The target is a bacterial toxin of the type II toxin-antitoxin PemK/MazF family.

Target sequence: MQRGEIWWYEHPRAGRRPFLILTRNEALPVLIQVLAVPATRTIRGIPTEVALGRADGMPSSCCLTLDNLATIRSALCTTRITQLSPRRMQEVCAALVVATACSIA

Starting nanobody, numbered sequentially like the target: QVQLQESGGGLVQPGGSLRLSCTASESIFDLDSMGWYRQISGKERELVARIGAWDDRIDYSDSVKGRFTITRDNTKNTVYLQMNSLKRGDTAVYYCNAESEDYGVRRSIWGQGTQVTVSS

A model of the two together, with the target as the first chain:
């Protein structure tokens, strides 16, 4: 598991949904819960979304929803789907800045 | 509000077949899965079959593998359960279920249930 990878997250009673891993690489081996964002198939076109598709390695058109930043149990991430490029990760970080109103001045 | 409407339950002899249908009143926002649970009298509700919305992954309980088949028709917001080689132990109330998320809030939607009785 590395930052920028998208994994199937196995919810015990709901099936599985893709999540992008955001936690920094040096923390991933030691954390039980990691920072991640879900994918959704409902695309609204708002600045906190990053549209993904088959070119990114996704099984279908979707978007990441940075407003839904969460902690998830890494043990429930069972299968890697893809890894986003550095350029796509820059888009994710820009959307996260919008979602959190955090900036580096 | 999304409602699930089940149909196809009834009385059938052992070895017979039934086809359950479950239709959502509208498209379910950000669906994770649809499926069927059952409650055998005196027992807790248990998974029968589930089909994932992100992929075509299907989960069956061991007791129904090879006899039941779940399918989904996205054009009709409908999931079906084909129940073959029915046994007396399959007698239960069958509930349709849908699992979704709305901006990080998980939603679990249930039908009213349909009785399946396997008796000679």
């Amino acid at each position: 598991m590395q930052r920028g990878e998208i994994w199937w997250y196995e919810h015990p009673r709901a099936g599985r949904r893709p999540f992008l891993i955001l936690t920094r690489n040096e923390a991933l081996p030691v954390l039980i819960q990691v920072l991640a964002v879900p994918a959704t198939r409902t695309i609204r076109g708002i600045p906190t979304e990053v549209a993904l598709g088959r070119a990114d390695g996704m099984p279908s058109s979707c978007c990441l929803t940075l407003d839904n930043l969460a902690t998830i149990r890494s043990a429930l991430c069972t299968t890697r789907i893809t890894q986003l490029s550095p350029r796509r990760m820059q888009e994710v970080c820009a959307a996260l800045v919008v979602a959190t109103a955090c900036s580096i001045a | 509000q999304v409602q699930l409407q089940e149909s196809g339950g009834g009385l059938v002899q052992p070895g017979g077949s039934l086809r359950l249908s479950c239709t959502a009143s509208e498209s379910i926002f950000d669906l994770d899965s649809m499926g069927w649970y059952r409650q055998i009298s005196g027992k807790e509700r248990e998974l029968v079959a589930r089909i994932g919305a992100w992929d075509d992954r299907i989960d069956y309980s061991d007791s129904v593998k090879g006899r039941f088949t779940i399918t989904r028709d996205n054009t009709k917001n409908t999931v079906y359960l084909q129940m073959n080689s029915l046994k007396r132990g399959d007698t239960a109330v069958y509930y349709c279920n849908a699992e979704s998320e709305d901006y990080g809030v998980r939603r679990s939607i249930w039908g009213q249930g349909t009785q399946v009785t396997v008796s000679s």

Every structure and binding outcome here is a computational prediction, not a measurement.

## Variant 1: D30->G

Problem. Binder D30, in CDR1, forms a salt bridge and a backbone hydrogen bond with target R17, and packs against and hydrogen-bonds to target T40. What does D30->G do?

Solution. The predicted effect is negative. Only the backbone bond survives, and binder E101 also loses its salt bridge to target R17. The carboxylate probably anchors the loop on this basic surface.

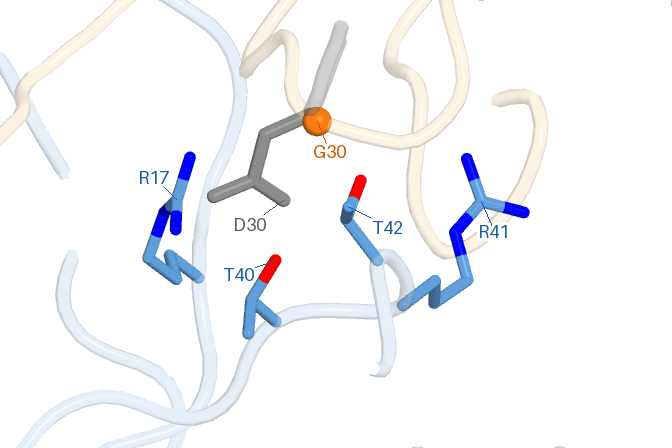
D30->G beside target R17, T40, R41 and T42, with the old side chain gray, the new orange and target residues blue. Dashes in these pictures mark polar contacts in a single prediction; the text follows the consensus of the predictions, so the two can differ.

## Variant 2: W54->I

Problem. Binder W54, in CDR2, lies against target W8, R17, P18, A39, T40, R41 and C62. Can W54->I fill the same role?

Solution. The variant is a far poorer predicted binder, with no reliable placement on the target. Isoleucine is hydrophobic but likely too small to replace the broad indole ring.

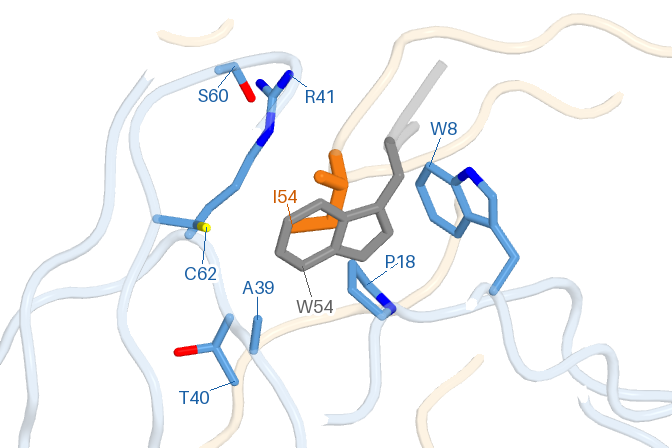
W54->I with target W8, P18, A39, T40, R41 and C62.

## Variant 3: F29->L and R106->W

Problem. Binder F29 rests on target T42, and binder R106, in CDR3, on target H11. How do F29->L and R106->W fare together?

Solution. The pair is predicted to strengthen binding, and this variant becomes the parent. L29 makes a backbone hydrogen bond to target R41, while W106 covers target Y9, E10, H11 and A14. Binder D30 shifts its hydrogen bonding from target T40 to T42. Broader packing may help, but neither edit can be credited alone.

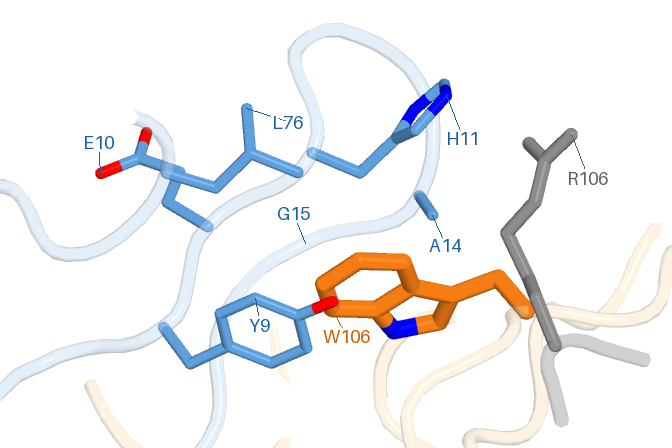
R106->W near target Y9, E10, H11 and A14, with the old binder laid onto the new pose.

## Variant 4: D30->E

Problem. Binder D30 now engages target R17, T40, R41 and T42. D30->E keeps the charge and adds one methylene. Does length matter?

Solution. The edit is computed to be strongly unfavorable. E30 retains just a hydrogen bond to target T42. The longer side chain probably puts the carboxylate out of register with its partners.

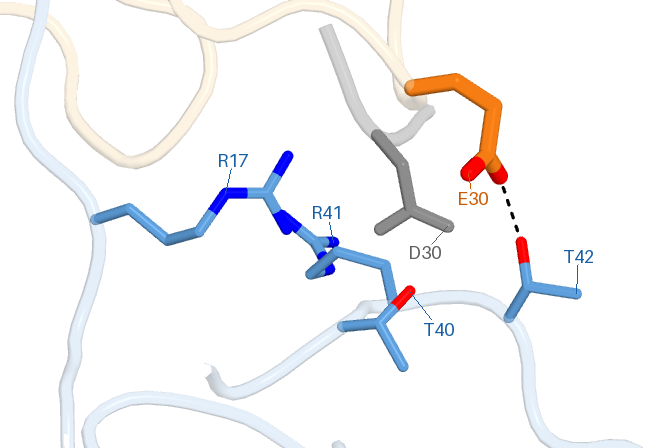
D30->E with target R17, T40, R41 and T42.

## Variant 5: G104->P

Problem. The backbone of binder G104, in CDR3, hydrogen-bonds to target Y9. What follows from G104->P?

Solution. Binding is predicted to weaken greatly. P104 makes no stable contact, and binder Y103 and W106 each lose some packing. Proline has no amide hydrogen and restricts the backbone, either of which could disrupt this loop's fit.

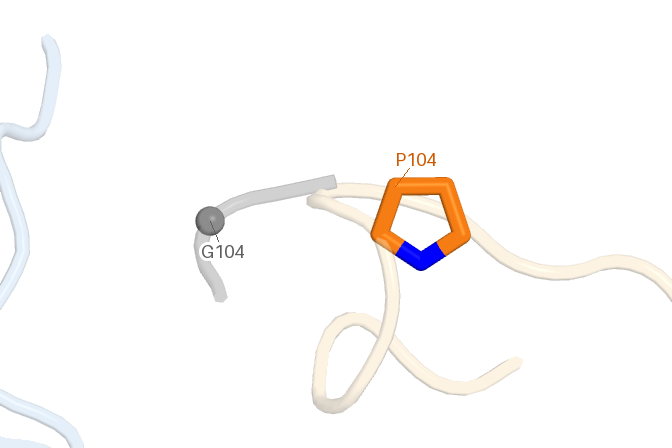
G104->P, with the old binder laid onto the new pose.

## Variant 6: L31->Q

Problem. Binder L31 only grazes target R17 and R41. What happens with the polar edit L31->Q?

Solution. The variant is far inferior by the score. Q31 gains a backbone hydrogen bond to target R41, but the pose moves and binder D30 loses its hold on target R17 and T40. Leucine may support CDR1's shape despite making little contact.

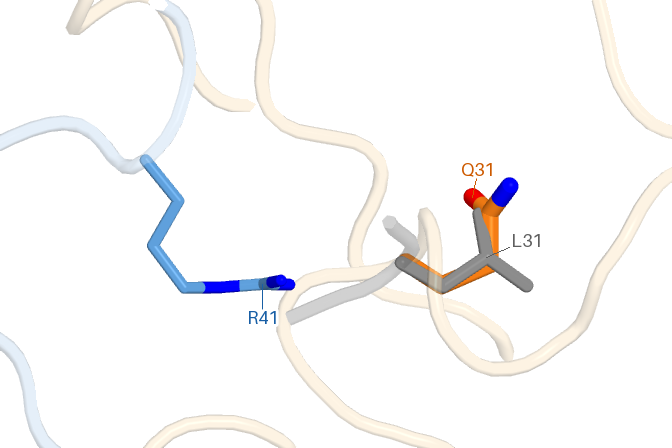
L31->Q near target R41, with the old binder laid onto the new pose.

## Variant 7: D32->E

Problem. Binder D32 packs against target R17 and forms a salt bridge with it. How does D32->E compare?

Solution. The predicted effect is strongly negative. E32 keeps the bridge, but the binder shifts and its D30 disengages from target R17 and T40. The extra length likely prevents both acids from fitting around one arginine.

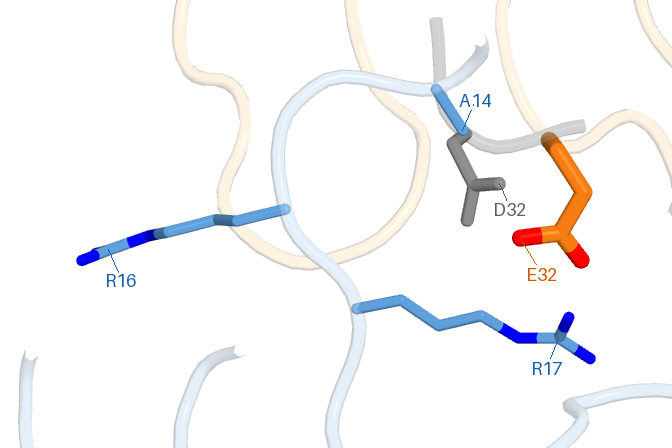
D32->E with target A14, R16 and R17.

## Variant 8: W54->D and G104->M

Problem. Binder W54 covers the patch around target W8 and P18, and binder G104 bonds to target Y9. What do W54->D and G104->M do together?

Solution. This is a much poorer predicted binder, and no dependable pose emerges. Losing the indole could suffice, given variant 2, but methionine's share is unknown.

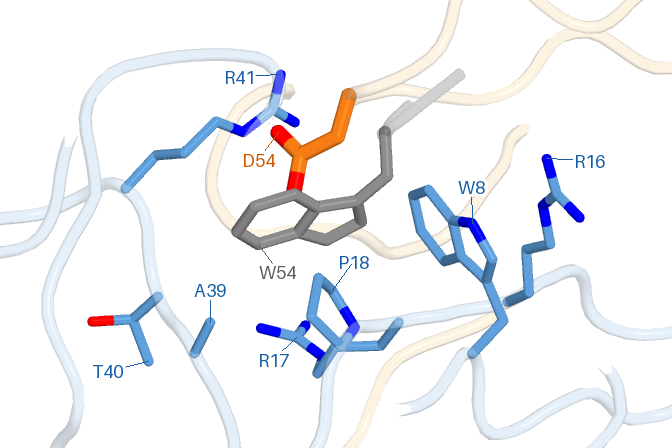
W54->D near target W8, R16, R17 and P18, with the variant laid onto the parent's pose.

## Variant 9: L29->F and S33->T

Problem. Binder L29 hydrogen-bonds through its backbone to target R41, and binder S33 bonds to the backbone of target A14. What comes of L29->F with S33->T?

Solution. The combination is computed to be highly unfavorable. Packing replaces both hydrogen bonds, and binder D30 loses its salt bridge to target R17. Added bulk at either position may displace CDR1.

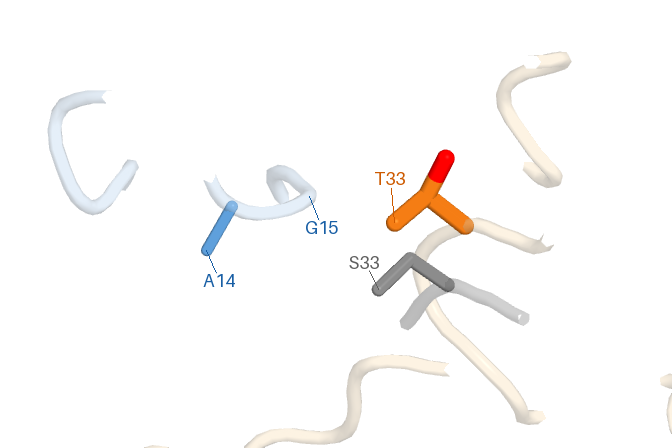
S33->T with target A14 and G15.

## Variant 10: Y103->F

Problem. Binder Y103, in CDR3, sits against target N68 and A70. Does removing its hydroxyl with Y103->F matter?

Solution. The predicted effect is neutral, and the parent stays. F103 packs on the same residues, suggesting that the hydroxyl adds little.

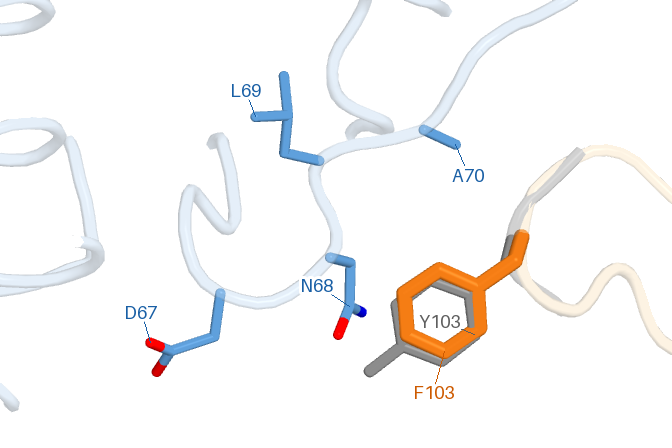
Y103->F with target D67, N68, L69 and A70.

## Variant 11: L29->P

Problem. Binder L29 has a backbone hydrogen bond to target R41. What does L29->P change?

Solution. The edit is predicted to weaken binding. P29 loses that bond and merely brushes target T42, while binder D30 trades its bonds to T42 for new ones to target T40 and R41. Proline probably reshapes the start of CDR1.

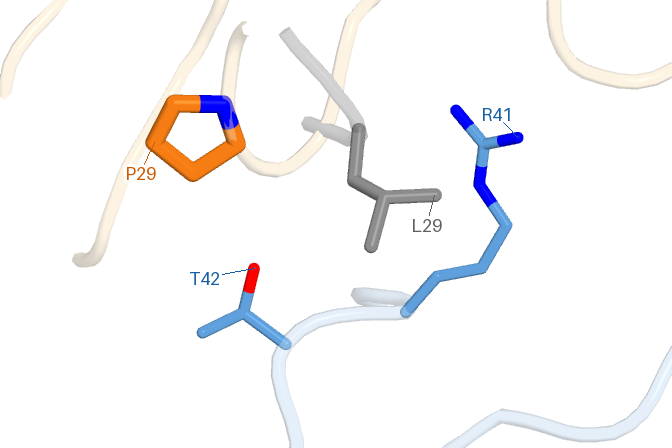
L29->P with target R41 and T42.

## Variant 12: G104->A

Problem. Binder G104 bonds to target Y9 through its backbone. What does adding a methyl group with G104->A do?

Solution. The variant is inferior by the score. The bond gives way to faint contacts with target Y9, F19, A70, T71 and I72, and binder Y103 leaves target A70. Together with the proline result, this suggests the site needs glycine's small size or flexibility.

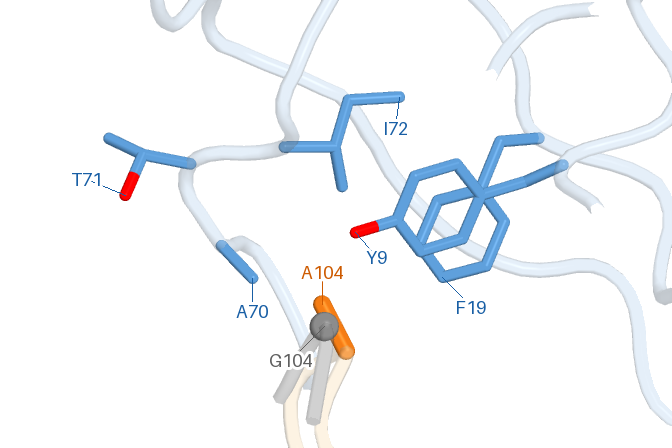
G104->A with target Y9, F19, A70, T71 and I72.

## Variant 13: S100->V

Problem. Binder S100, in CDR3, has no persistent target contact. Does S100->V make a difference?

Solution. The edit is computed to be favorable and is carried forward. V100 also stays off the target, but binder W106 now reaches target L76. Valine may steady the loop, though its own contacts offer no explanation.

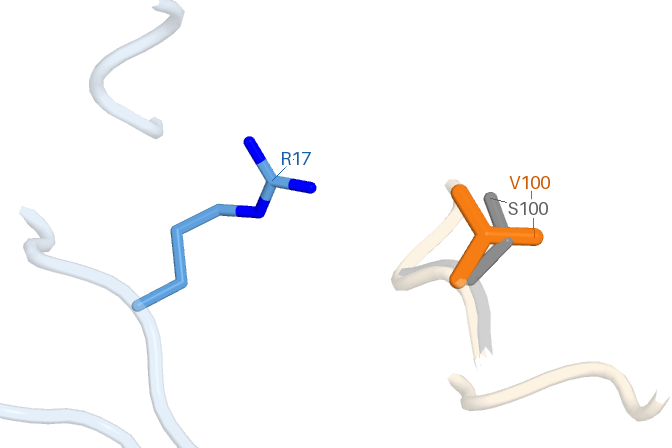
S100->V near target R17.

## Variant 14: A53->G

Problem. Binder A53, in CDR2, makes a backbone hydrogen bond to target R41. How does A53->G fare?

Solution. The variant is a better predicted binder and becomes the parent. G53 keeps the bond, binder D55 packs against target W8, and binder D30 adds a hydrogen bond to target T40. Removing the methyl may let both loops settle closer.

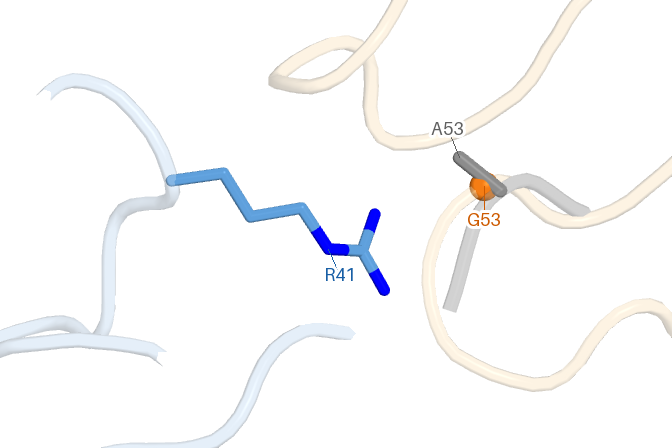
A53->G with target R41.

## Variant 15: D30->S and S33->R

Problem. Binder D30 links target R17 with T40, R41 and T42, while binder S33 bonds to the backbone of target A14. What do D30->S and S33->R yield?

Solution. The predicted effect is negative. S30 keeps only the backbone bond to target R17. R33 bonds to the backbone of target P12 and R13, and binder R50 loses its packing on R13. Losing aspartate is a plausible cause, though arginine's effect is not isolated.

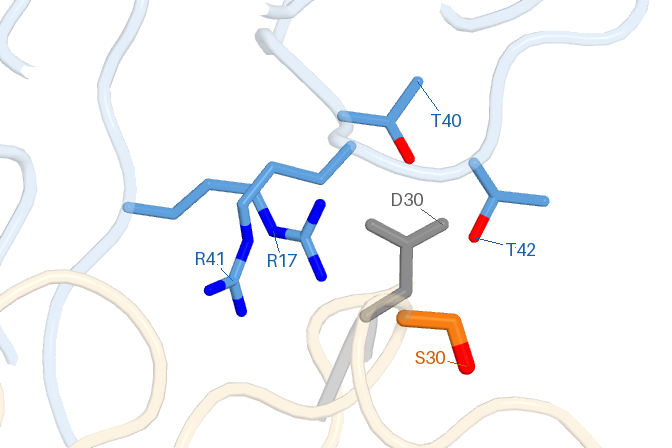
D30->S with target R17, T40, R41 and T42.

## Variant 16: L31->Y and D32->L

Problem. Binder L31 lightly touches target R17, with which binder D32 forms a salt bridge. What results from L31->Y and D32->L?

Solution. The pair is predicted to weaken binding. Y31 makes no lasting contact, and L32 packs on target H11, A14, G15 and R17. That packing apparently cannot offset the lost bridge and several lost contacts of binder D30, though either edit could be responsible.

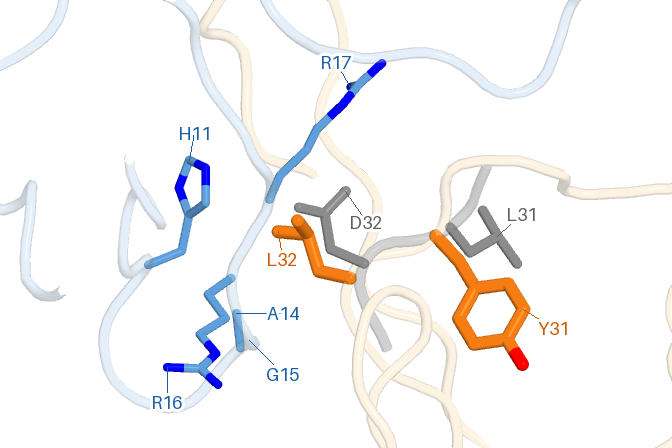
L31->Y and D32->L with target H11, A14, G15, R16 and R17.

## Variant 17: W106->V

Problem. Binder W106 spans target Y9, E10, H11, A14 and L76. How does W106->V compare?

Solution. The edit is computed to be very unfavorable. V106 reaches only target H11 and A14, and binder S33, E101 and G104 each lose a polar contact. The large ring likely holds its surroundings in place.

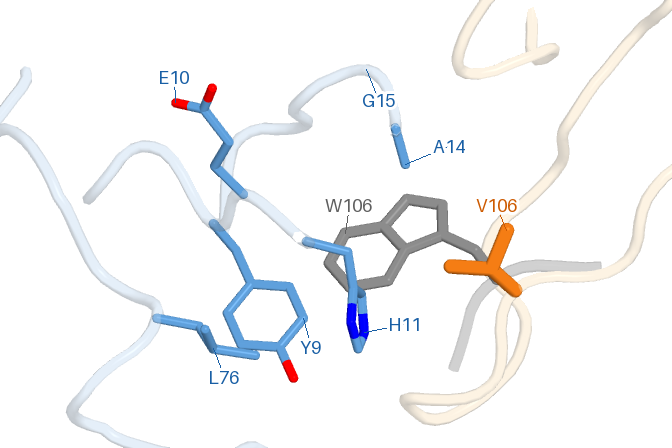
W106->V with target Y9, E10, H11, A14 and L76.

## What the target wants

The best design is variant 14, carrying F29->L, A53->G, S100->V and R106->W. It is far superior to the start by the score, and its interface is confidently predicted.

Final sequence: QVQLQESGGGLVQPGGSLRLSCTASESILDLDSMGWYRQISGKERELVARIGGWDDRIDYSDSVKGRFTITRDNTKNTVYLQMNSLKRGDTAVYYCNAEVEDYGVWRSIWGQGTQVTVSS

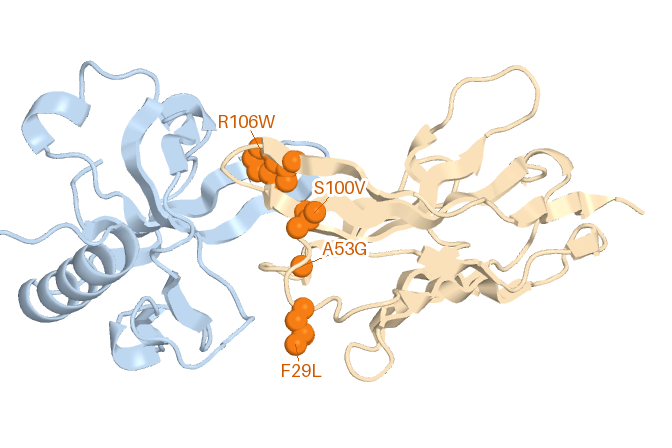
The final complex, with the target pale blue, the binder pale orange and side chains that differ from the start as orange spheres.

The predictions favor two broad aromatic anchors: binder W54 against the target patch around W8 and P18, and binder W106 across target Y9 to H11, A14 and L76. They also favor short acids at binder 30 and 32 around target R17, with D30 bonding to the target's T40 to T42 loop as well.

Elsewhere in the binder, they favor glycine at 53 and 104, where the backbone meets the target, and valine over serine at 100. Position 103 accepts tyrosine or phenylalanine. L29, L31 and S33 are worth keeping, although S33 changes only alongside other edits.

The predictions argue against shrinking either tryptophan, lengthening or removing the CDR1 acids, and placing proline at binder 29 or 104.